Student: How can a small helical binder hold a site where exposed aromatic rings lie among acidic and basic side chains? The target is a tyrosine-type recombinase/integrase from Burkholderiales.

Target sequence: MYITDAVYNAVYACASAPLQDAMDLAYLTGQRPADALRMTEHDIIDGHLMLTQEKTKQPLRIVITGRLAELVKRIEARKATHNDVTGALLVNSHGKRLTAPALRSQFDSAREAAALATPALAADIRAFWFYDLRAKAADDISDERGEQAASELLGHDSVKTTQRHYLRRGKIVHPTK

Starting binder, 74 residues: MTDEEALEALREFYRKAQESFARNVASGDLEGDDLAEMLLDTGAAFSGLVAELAREIGPERMAEVLRRFFEEVR

Co-folded model of the target and the binder:
């Protein structure tokens, strides 16, 4: 259910560069795979990644700092090695827009390679679905910054939606003392 | 590896998959093409697990383990 850092890193280590970019973008932004695949260079305005979630029409402005800033720089560097003029952030090995079928294929290959390379984690690796990165982001931010921050990143209009469907490790609560 | 260990691996995969689908479908957040993609992804992961177990215990034992597993999930 919750994807640990060990499982994430095991799959990431076996991932192609296009898949690594996709995994990082989906995790760091907390967005659905379809929304991540639609992100473009034109959505980067004044240090923010501007998006409107396709399913919910929820507008978000994600500050491009820390690891997300490093990712954007890495993506731009890799895209600069191609003659393709696509504006998409996520591109395949030829510099063309990464499609959902290609993402699925590359993720399956990385997951299988990771399960073989790390037998102790294989059961958890095989239960790692790309869509689960959104829940991992919510859990990790909720632990770090609270459930409201997780809800805001996911674009939910209520913390209860985030709690009900995305926070899979349960709420961290502190004792009276 | 014993037959019980292989069967438990299949049970664990099934439980994790059921939990993930139940939450994602119930949220309404996973629908249409996203649901189809997750189902295809799950099928691929299951096939990989079966292939690994079959390499460990051989085809005859694996066939019996699979028969027992599918009896349980009917």
């Amino acid at each position: 259910m919750y994807i640990t850092d060990a499982v994430y890193n095991a799959v990431y280590a076996c991932a192609s560069a296009p898949l690594q970019d996709a995994m990082d973008l989906a995790y760091l932004t907390g967005q659905r795979p379809a929304d991540a695949l639609r992100m473009t260079e034109h959505d980067i305005i004044d240090g923010h990644l501007m998006l409107t979630q396709e399913k919910t029409k929820q507008p978000l402005r994600i500050v491009i700092t820390g690891r997300l800033a490093e990712l954007v720089k890495r993506i731009e560097a890799r895209k600069a090695t191609h003659n393709d003029v696509t504006g998409a952030l996520l591109v395949n090995s030829h510099g063309k827009r990464l499609t959902a079928p290609a993402l699925r294929s590359q993720f399956d290959s990385a997951r299988e390679a990771a399960a073989l390379a790390t037998p102790a984690l294989a059961a958890d690796i095989r239960a790692f679905w790309f869509y689960d990165l959104r829940a991992k982001a919510a859990d990790d931010i909720s632990d770090e910054r609270g459930e409201q921050a997780a809800s805001e990143l996911l674009g939910h209009d209520s913390v209860k939606t985030t709690q009900r469907h995305y926070l899979r490790r349960g709420k961290i609560v502190h004792p009276t003392k | 590896m014993t037959d019980e260990e292989a069967l438990e691996a299949l049970r664990e995969f099934y439980r994790k998959a059921q939990e993930s689908f139940a939450r994602n479908v119930a949220s309404g957040d996973l629908e249409g093409d996203d649901l189809a993609e997750m189902l295809l992804d799950t099928g691929a992961a299951f096939s990989g697990l079966v292939a690994e177990l079959a390499r460990e215990i051989g085809p005859e034992r694996m066939a019996e383990v699979l028969r027992r597993f599918f009896e349980e999930v009917r």

Tutor: Covering rings sheds water, but any charge buried along the way needs a partner. All structures here, and every shift in binding, are computed, with no measurement to confirm them. Each candidate changes the binder and is compared with the reference, the best design so far.

Student: What does Lys16→Glu/Ala45→Ser do?

Tutor: The modelled interface deteriorates, and no reliable pose emerges. Lys16, on the binder's first helix, pairs with target Asp124, so glutamate plausibly turns attraction into repulsion. Ala45, on the second helix, only grazes the target, but may share the blame.

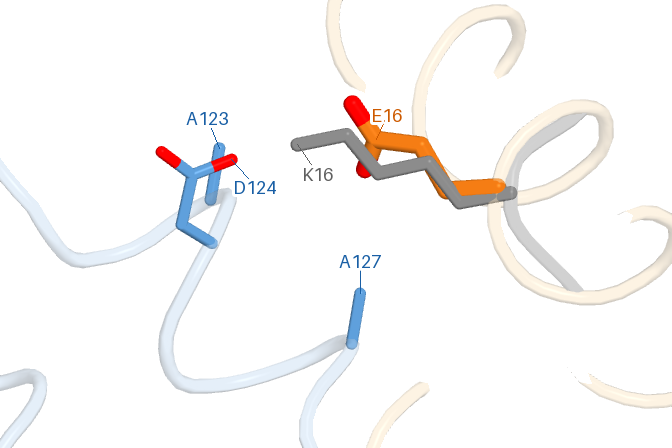
Lys16→Glu laid onto the earlier pose near target Asp124 and Ala127, with the old side chain gray, the new orange and target residues blue. Here and below, any dashes link polar atoms that lie close in one sampled model; the description keeps to bonds found in a majority of the models.

Student: And Ala22→Arg/Glu37→Lys?

Tutor: That is predicted to be deleterious, leaving the placement uncertain. Ala22 has no stable contact, whereas second-helix Glu37 forms a salt bridge with target Arg104, which would probably repel lysine.

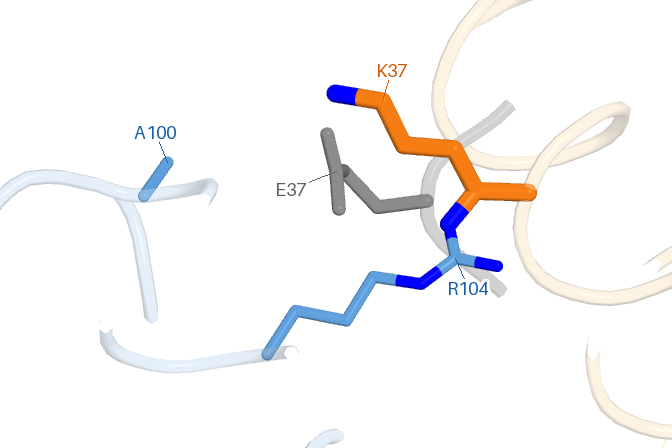
Glu37→Lys with target Ala100 and Arg104.

Student: What about Lys16→Glu/Glu37→Gln?

Tutor: The modelled interface deteriorates, without a dependable pose. The changes remove the charge pairing with target Asp124 and Arg104, and either loss could matter.

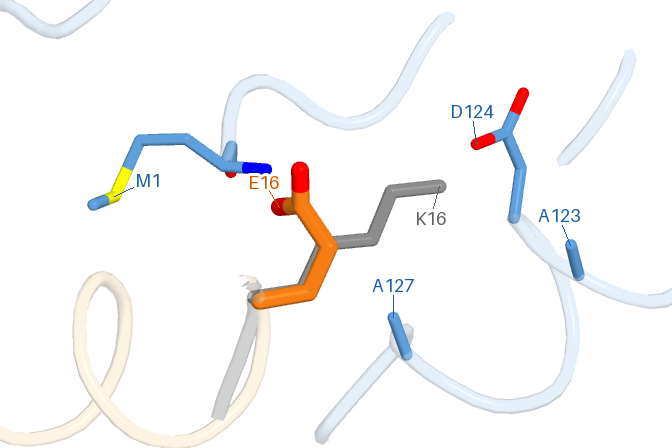
Lys16→Glu laid onto the earlier pose near target Asp124 and Ala127.

Student: Glu19→Leu/Glu37→Asp/Leu40→Asp/Glu52→Asn?

Tutor: The set is predicted to be deleterious, and its docking is unresolved. Binder Glu19 and Glu52 contribute little contact. Shortening Glu37 and charging Leu40 may disturb how both meet target Arg104.

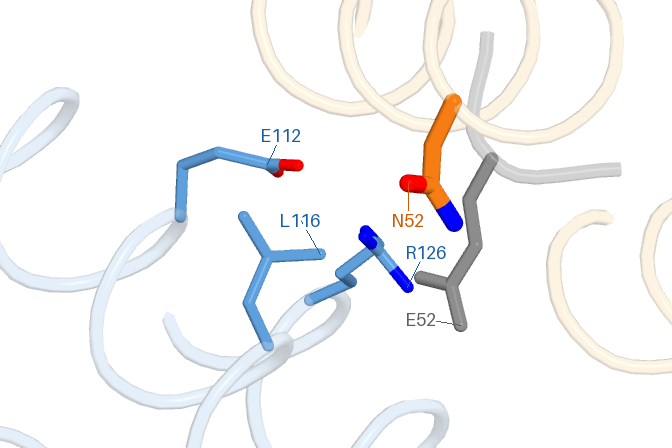
Glu52→Asn with target Glu112, Leu116 and Arg126.

Student: How does Asn24→His/Glu56→Arg fare?

Tutor: The modelled interface improves, making this the reference. First-helix Asn24 hydrogen-bonds to target Arg168; histidine instead lies against target Tyr131 and Tyr166 and bonds to Asp132. A polar ring seems suited to that mixed patch, though binder Arg56, with no lasting contact, could help through overall charge.

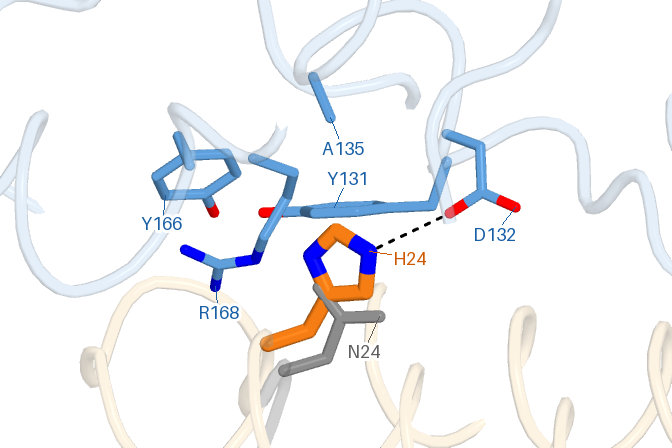
Asn24→His with target Tyr131, Asp132, Tyr166 and Arg168.

Student: Ser20→Ala/Asp41→Val?

Tutor: It is predicted to be roughly neutral, so the reference stands. The pose shifts, however. Binder position 20 loses target Trp129 and Asp132, while position 41 trades its salt bridge to target Arg111 and neighboring contacts for packing against Gln106. A similar outcome can conceal a different arrangement.

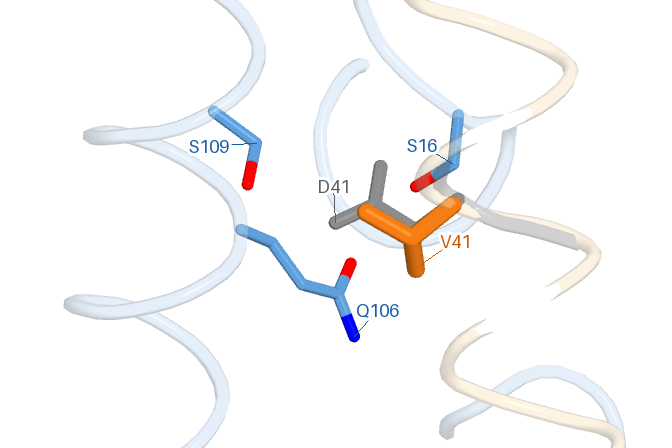
Asp41→Val, with the old binder laid onto the new pose, near target Ser16, Gln106 and Ser109.

Student: Lys16→Glu/Ala45→Met?

Tutor: The modelled interface deteriorates sharply, with no trustworthy placement. Besides reversing the charge facing target Asp124, this may crowd the space by target Arg111 and Arg126 that alanine only skims.

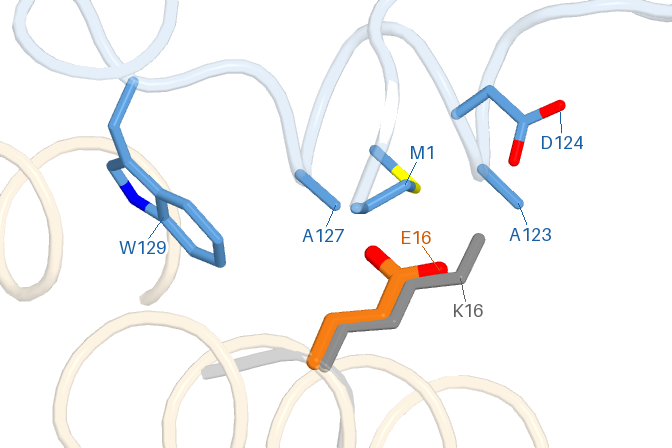
Lys16→Glu laid onto the earlier pose near target Asp124, Ala127 and Trp129.

Student: And Lys16→Glu/Arg23→Tyr?

Tutor: The pair is predicted to be strongly deleterious, and the pose is undetermined. Binder Arg23 merely brushes target Met1 and His165. The recurring losses cast suspicion on Glu16, although it never appears alone.

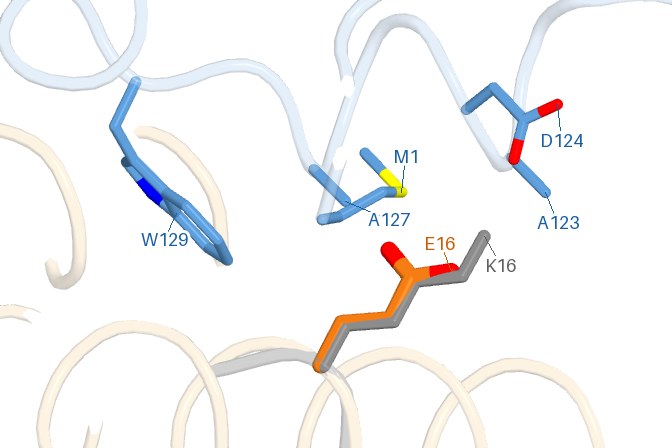
Lys16→Glu laid onto the earlier pose near target Met1, Asp124 and Ala127.

Student: What happens with Ala17→Val/Asp29→Glu/Glu37→Leu/Ala44→Glu?

Tutor: The modelled interface deteriorates greatly, and no clear pose remains. Asp29, in the binder's loop, pairs with target Arg32 and Arg134, a network that a longer acid may fit poorly. Binder Glu44 would also face target Asp108, Leu37 gives up a salt bridge, and Val17 adds bulk near target Trp129.

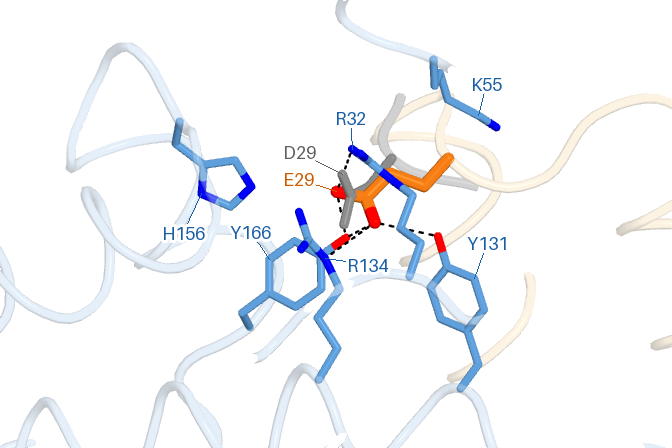
Asp29→Glu with target Arg32, Tyr131, Arg134 and Tyr166.

Student: Glu12→Asp/Ser20→Lys/Glu37→Met/Asp41→Ser?

Tutor: This is predicted to be highly beneficial and becomes the reference. On the first helix, the shorter Asp12 no longer presses a like charge toward target Asp124. Lys20 lies along target Trp129, bonds to the backbone of Ala127 and forms a salt bridge with Asp132, where serine offers a hydrogen bond.

On the second helix, Met37 exchanges its salt bridge for packing against target Leu103, Arg104 and Phe130. Ser41 hydrogen-bonds to both Asp108 and Arg111 of the target; a hydroxyl can donate and accept, which plausibly suits opposite charges side by side. Some contacts disappear, including binder His24's bond to target Asp132, and no single change can claim the gain.

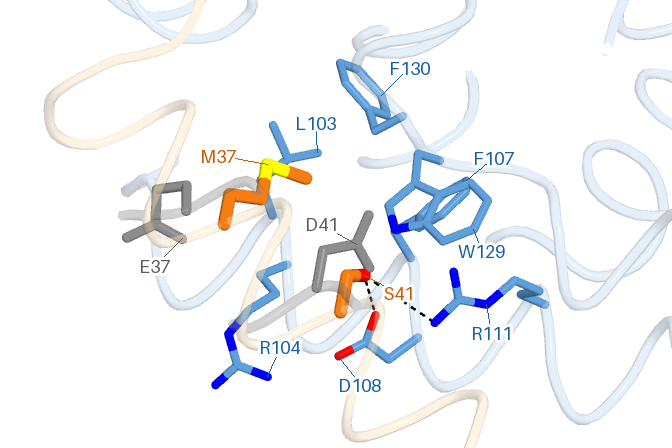
Asp41→Ser and Glu37→Met with target Leu103, Arg104, Asp108, Arg111 and Phe130.

Student: Ser27→Ala/Asp34→Glu/Ala45→Met/Leu49→Phe?

Tutor: The modelled interface deteriorates markedly, and the binder's position is unclear. Binder Ser27 rests on target His165, Asp34 fits against target Pro33, Ala34 and Tyr131, and Ala45 and Leu49 border target Arg126. Enlarging those last three may overfill the fit.

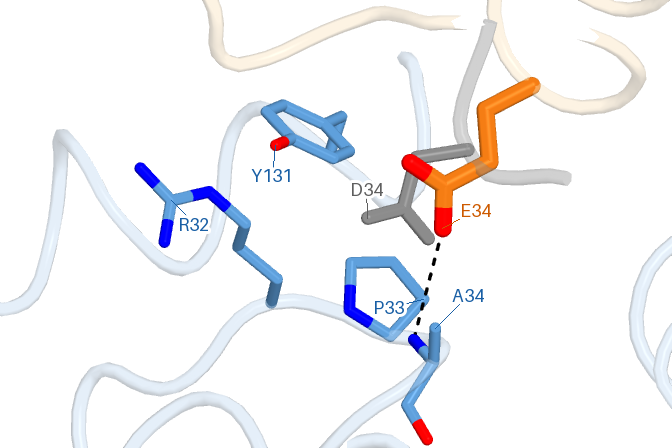
Asp34→Glu with target Arg32, Pro33, Ala34 and Tyr131.

Student: Lys20→Glu/Leu30→Phe?

Tutor: A strongly deleterious effect is predicted, with no convincing pose. Glutamate would confront target Asp132 with its own charge, and phenylalanine may not fit where the loop's leucine meets target Tyr131.

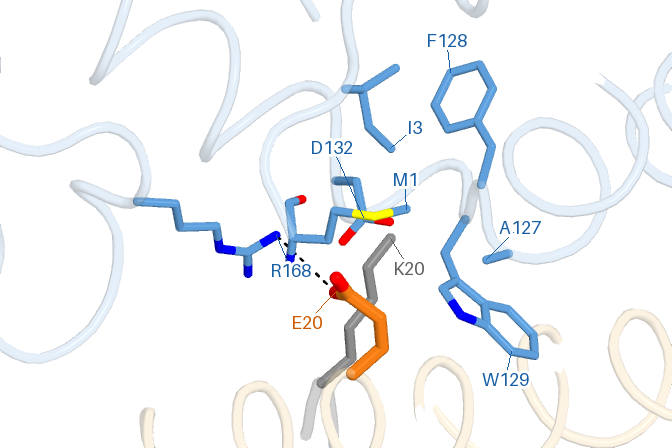
Lys20→Glu with target Ala127, Trp129 and Asp132.

Student: What of Gly28→Thr/Ser41→Asn?

Tutor: The modelled interface deteriorates severely, leaving the docking in doubt. Binder Gly28 bonds through its backbone to target Lys55, perhaps in a shape threonine resists. Asparagine may not reproduce serine's bonds to target Asp108 and Arg111.

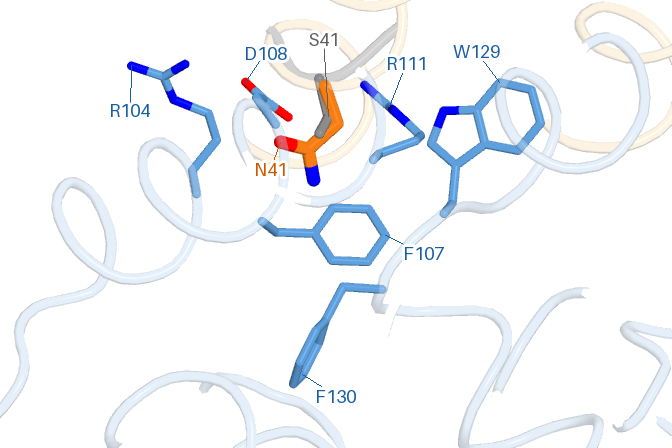
Ser41→Asn laid onto the earlier pose near target Asp108 and Arg111.

Student: Lys20→Arg/Asp29→Lys?

Tutor: These are predicted to be very deleterious, and no pose is secure. Arg20 keeps its charge for target Asp132, but Lys29 would put a positive group beside target Arg32 and Arg134, making it the likelier culprit.

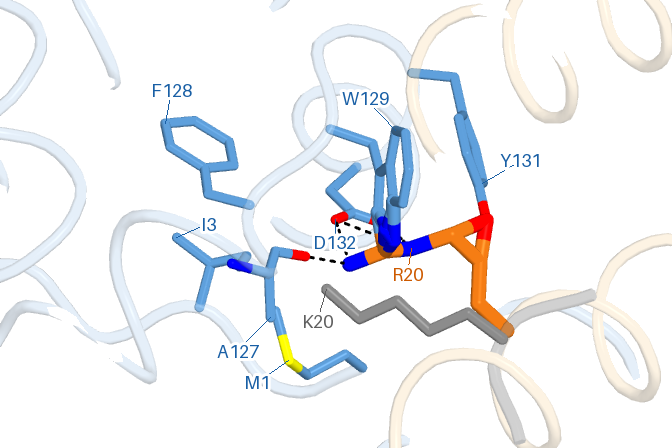
Lys20→Arg with target Ala127, Trp129 and Asp132.

Student: And Ala36→Asp?

Tutor: The modelled interface improves, and the change joins the reference. Neither residue at this second-helix position holds a consistent contact. Elsewhere, binder Ser41 gains packing against target Arg104, while binder Arg23 and Asp29 lose some contact. These shifts don't explain the gain; longer-range electrostatics is one possibility.

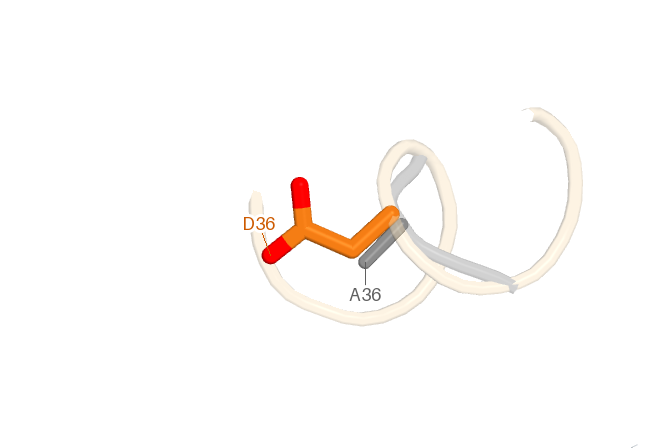
Ala36→Asp, with no target residue near enough to draw.

Student: Leu30→Phe/Asp34→Glu/Leu40→Arg/Ala44→Met?

Tutor: The combination is predicted to be heavily deleterious. Binder Phe30 loses leucine's packing on target Trp129 and Tyr131, Glu34 loses the backbone bond to target Ala34, and Arg40 brings like charge near target Arg104. Met44 still touches target Asp108. Poorer shape and repulsion probably combine.

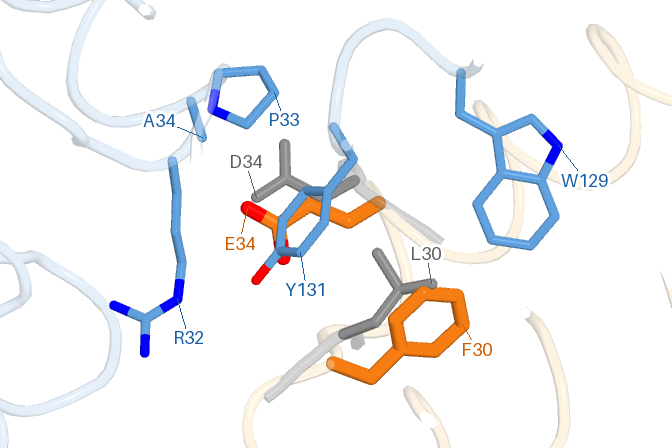
Asp34→Glu and Leu30→Phe with target Pro33, Ala34, Trp129 and Tyr131.

Student: Ala26→His/Leu49→Tyr?

Tutor: The modelled interface deteriorates substantially. Binder His26 finds no regular partner, while Tyr49 packs against target Arg126, which leucine only grazes. Despite further new contacts, binder Ala45 loses that arginine and Asp29 loses its salt bridge to target Arg134. Added contact may come at the expense of more useful ones.

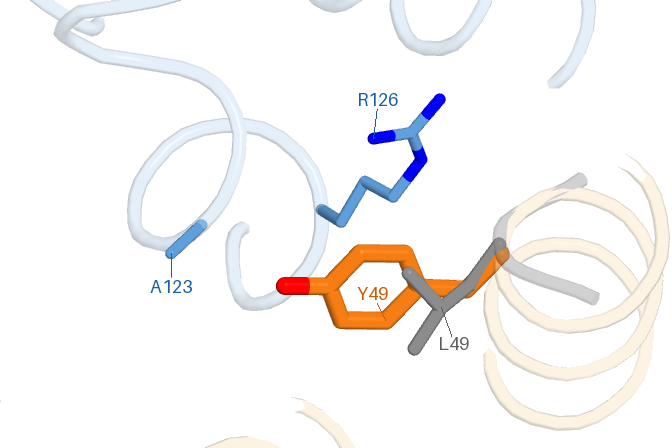
Leu49→Tyr with target Ala123 and Arg126.

Student: What does Glu31→Thr do?

Tutor: Alone, it is predicted to be strongly deleterious, with no reliable pose. The loop's Glu31 lies against target Lys55. Short, branched threonine may lose that packing and charge attraction, or distort the loop.

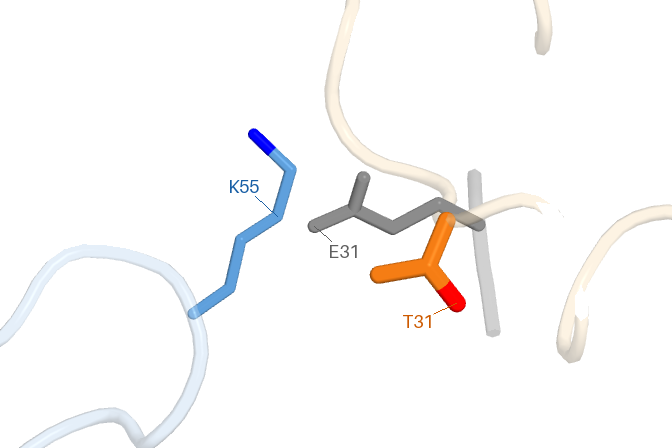
Glu31→Thr laid onto the earlier pose near target Lys55.

Student: Which design comes out best?

Tutor: The one carrying Glu12→Asp/Ser20→Lys/Asn24→His/Ala36→Asp/Glu37→Met/Asp41→Ser/Glu56→Arg. Its modelled interface is confidently placed and improves greatly on the start.

Its sequence: MTDEEALEALRDFYRKAQEKFARHVASGDLEGDDLDMMLLSTGAAFSGLVAELARRIGPERMAEVLRRFFEEVR

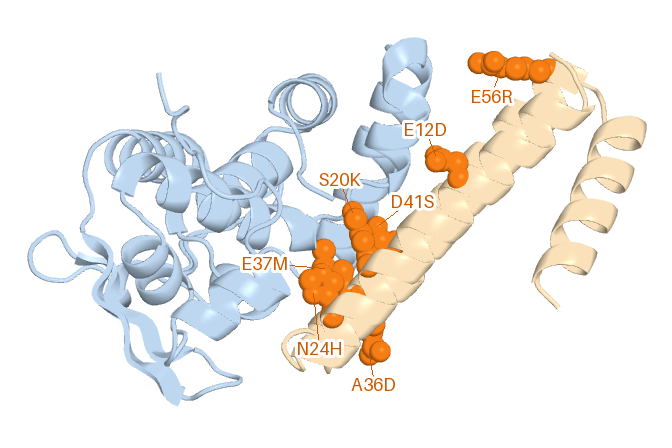
The final complex, with the target pale blue, the binder pale orange and side chains differing from the start as orange spheres.

Student: So what does this target want?

Tutor: The predictions favor covering target Trp129 and Tyr131 with binder Phe21, His24, Leu30 and Met38, and placing flexible, nonpolar Met37 against target Leu103 and Phe130. Around these they favor matched charges: binder Lys16 and Lys20 facing target Asp124 and Asp132, Asp29 facing target Arg32 and Arg134, and Glu31 beside target Lys55. A small hydroxyl at binder position 41 suits target Asp108 and Arg111, and an acid helps at 36 for uncertain reasons.

They disfavor acids at binder positions 16 and 20, bases at 29, 37 and 40, threonine at 31, and extra bulk at 28, 30, 34, 44, 45 and 49. Only the changes at 31 and 36 appear alone, so the other preferences are inferred from combinations.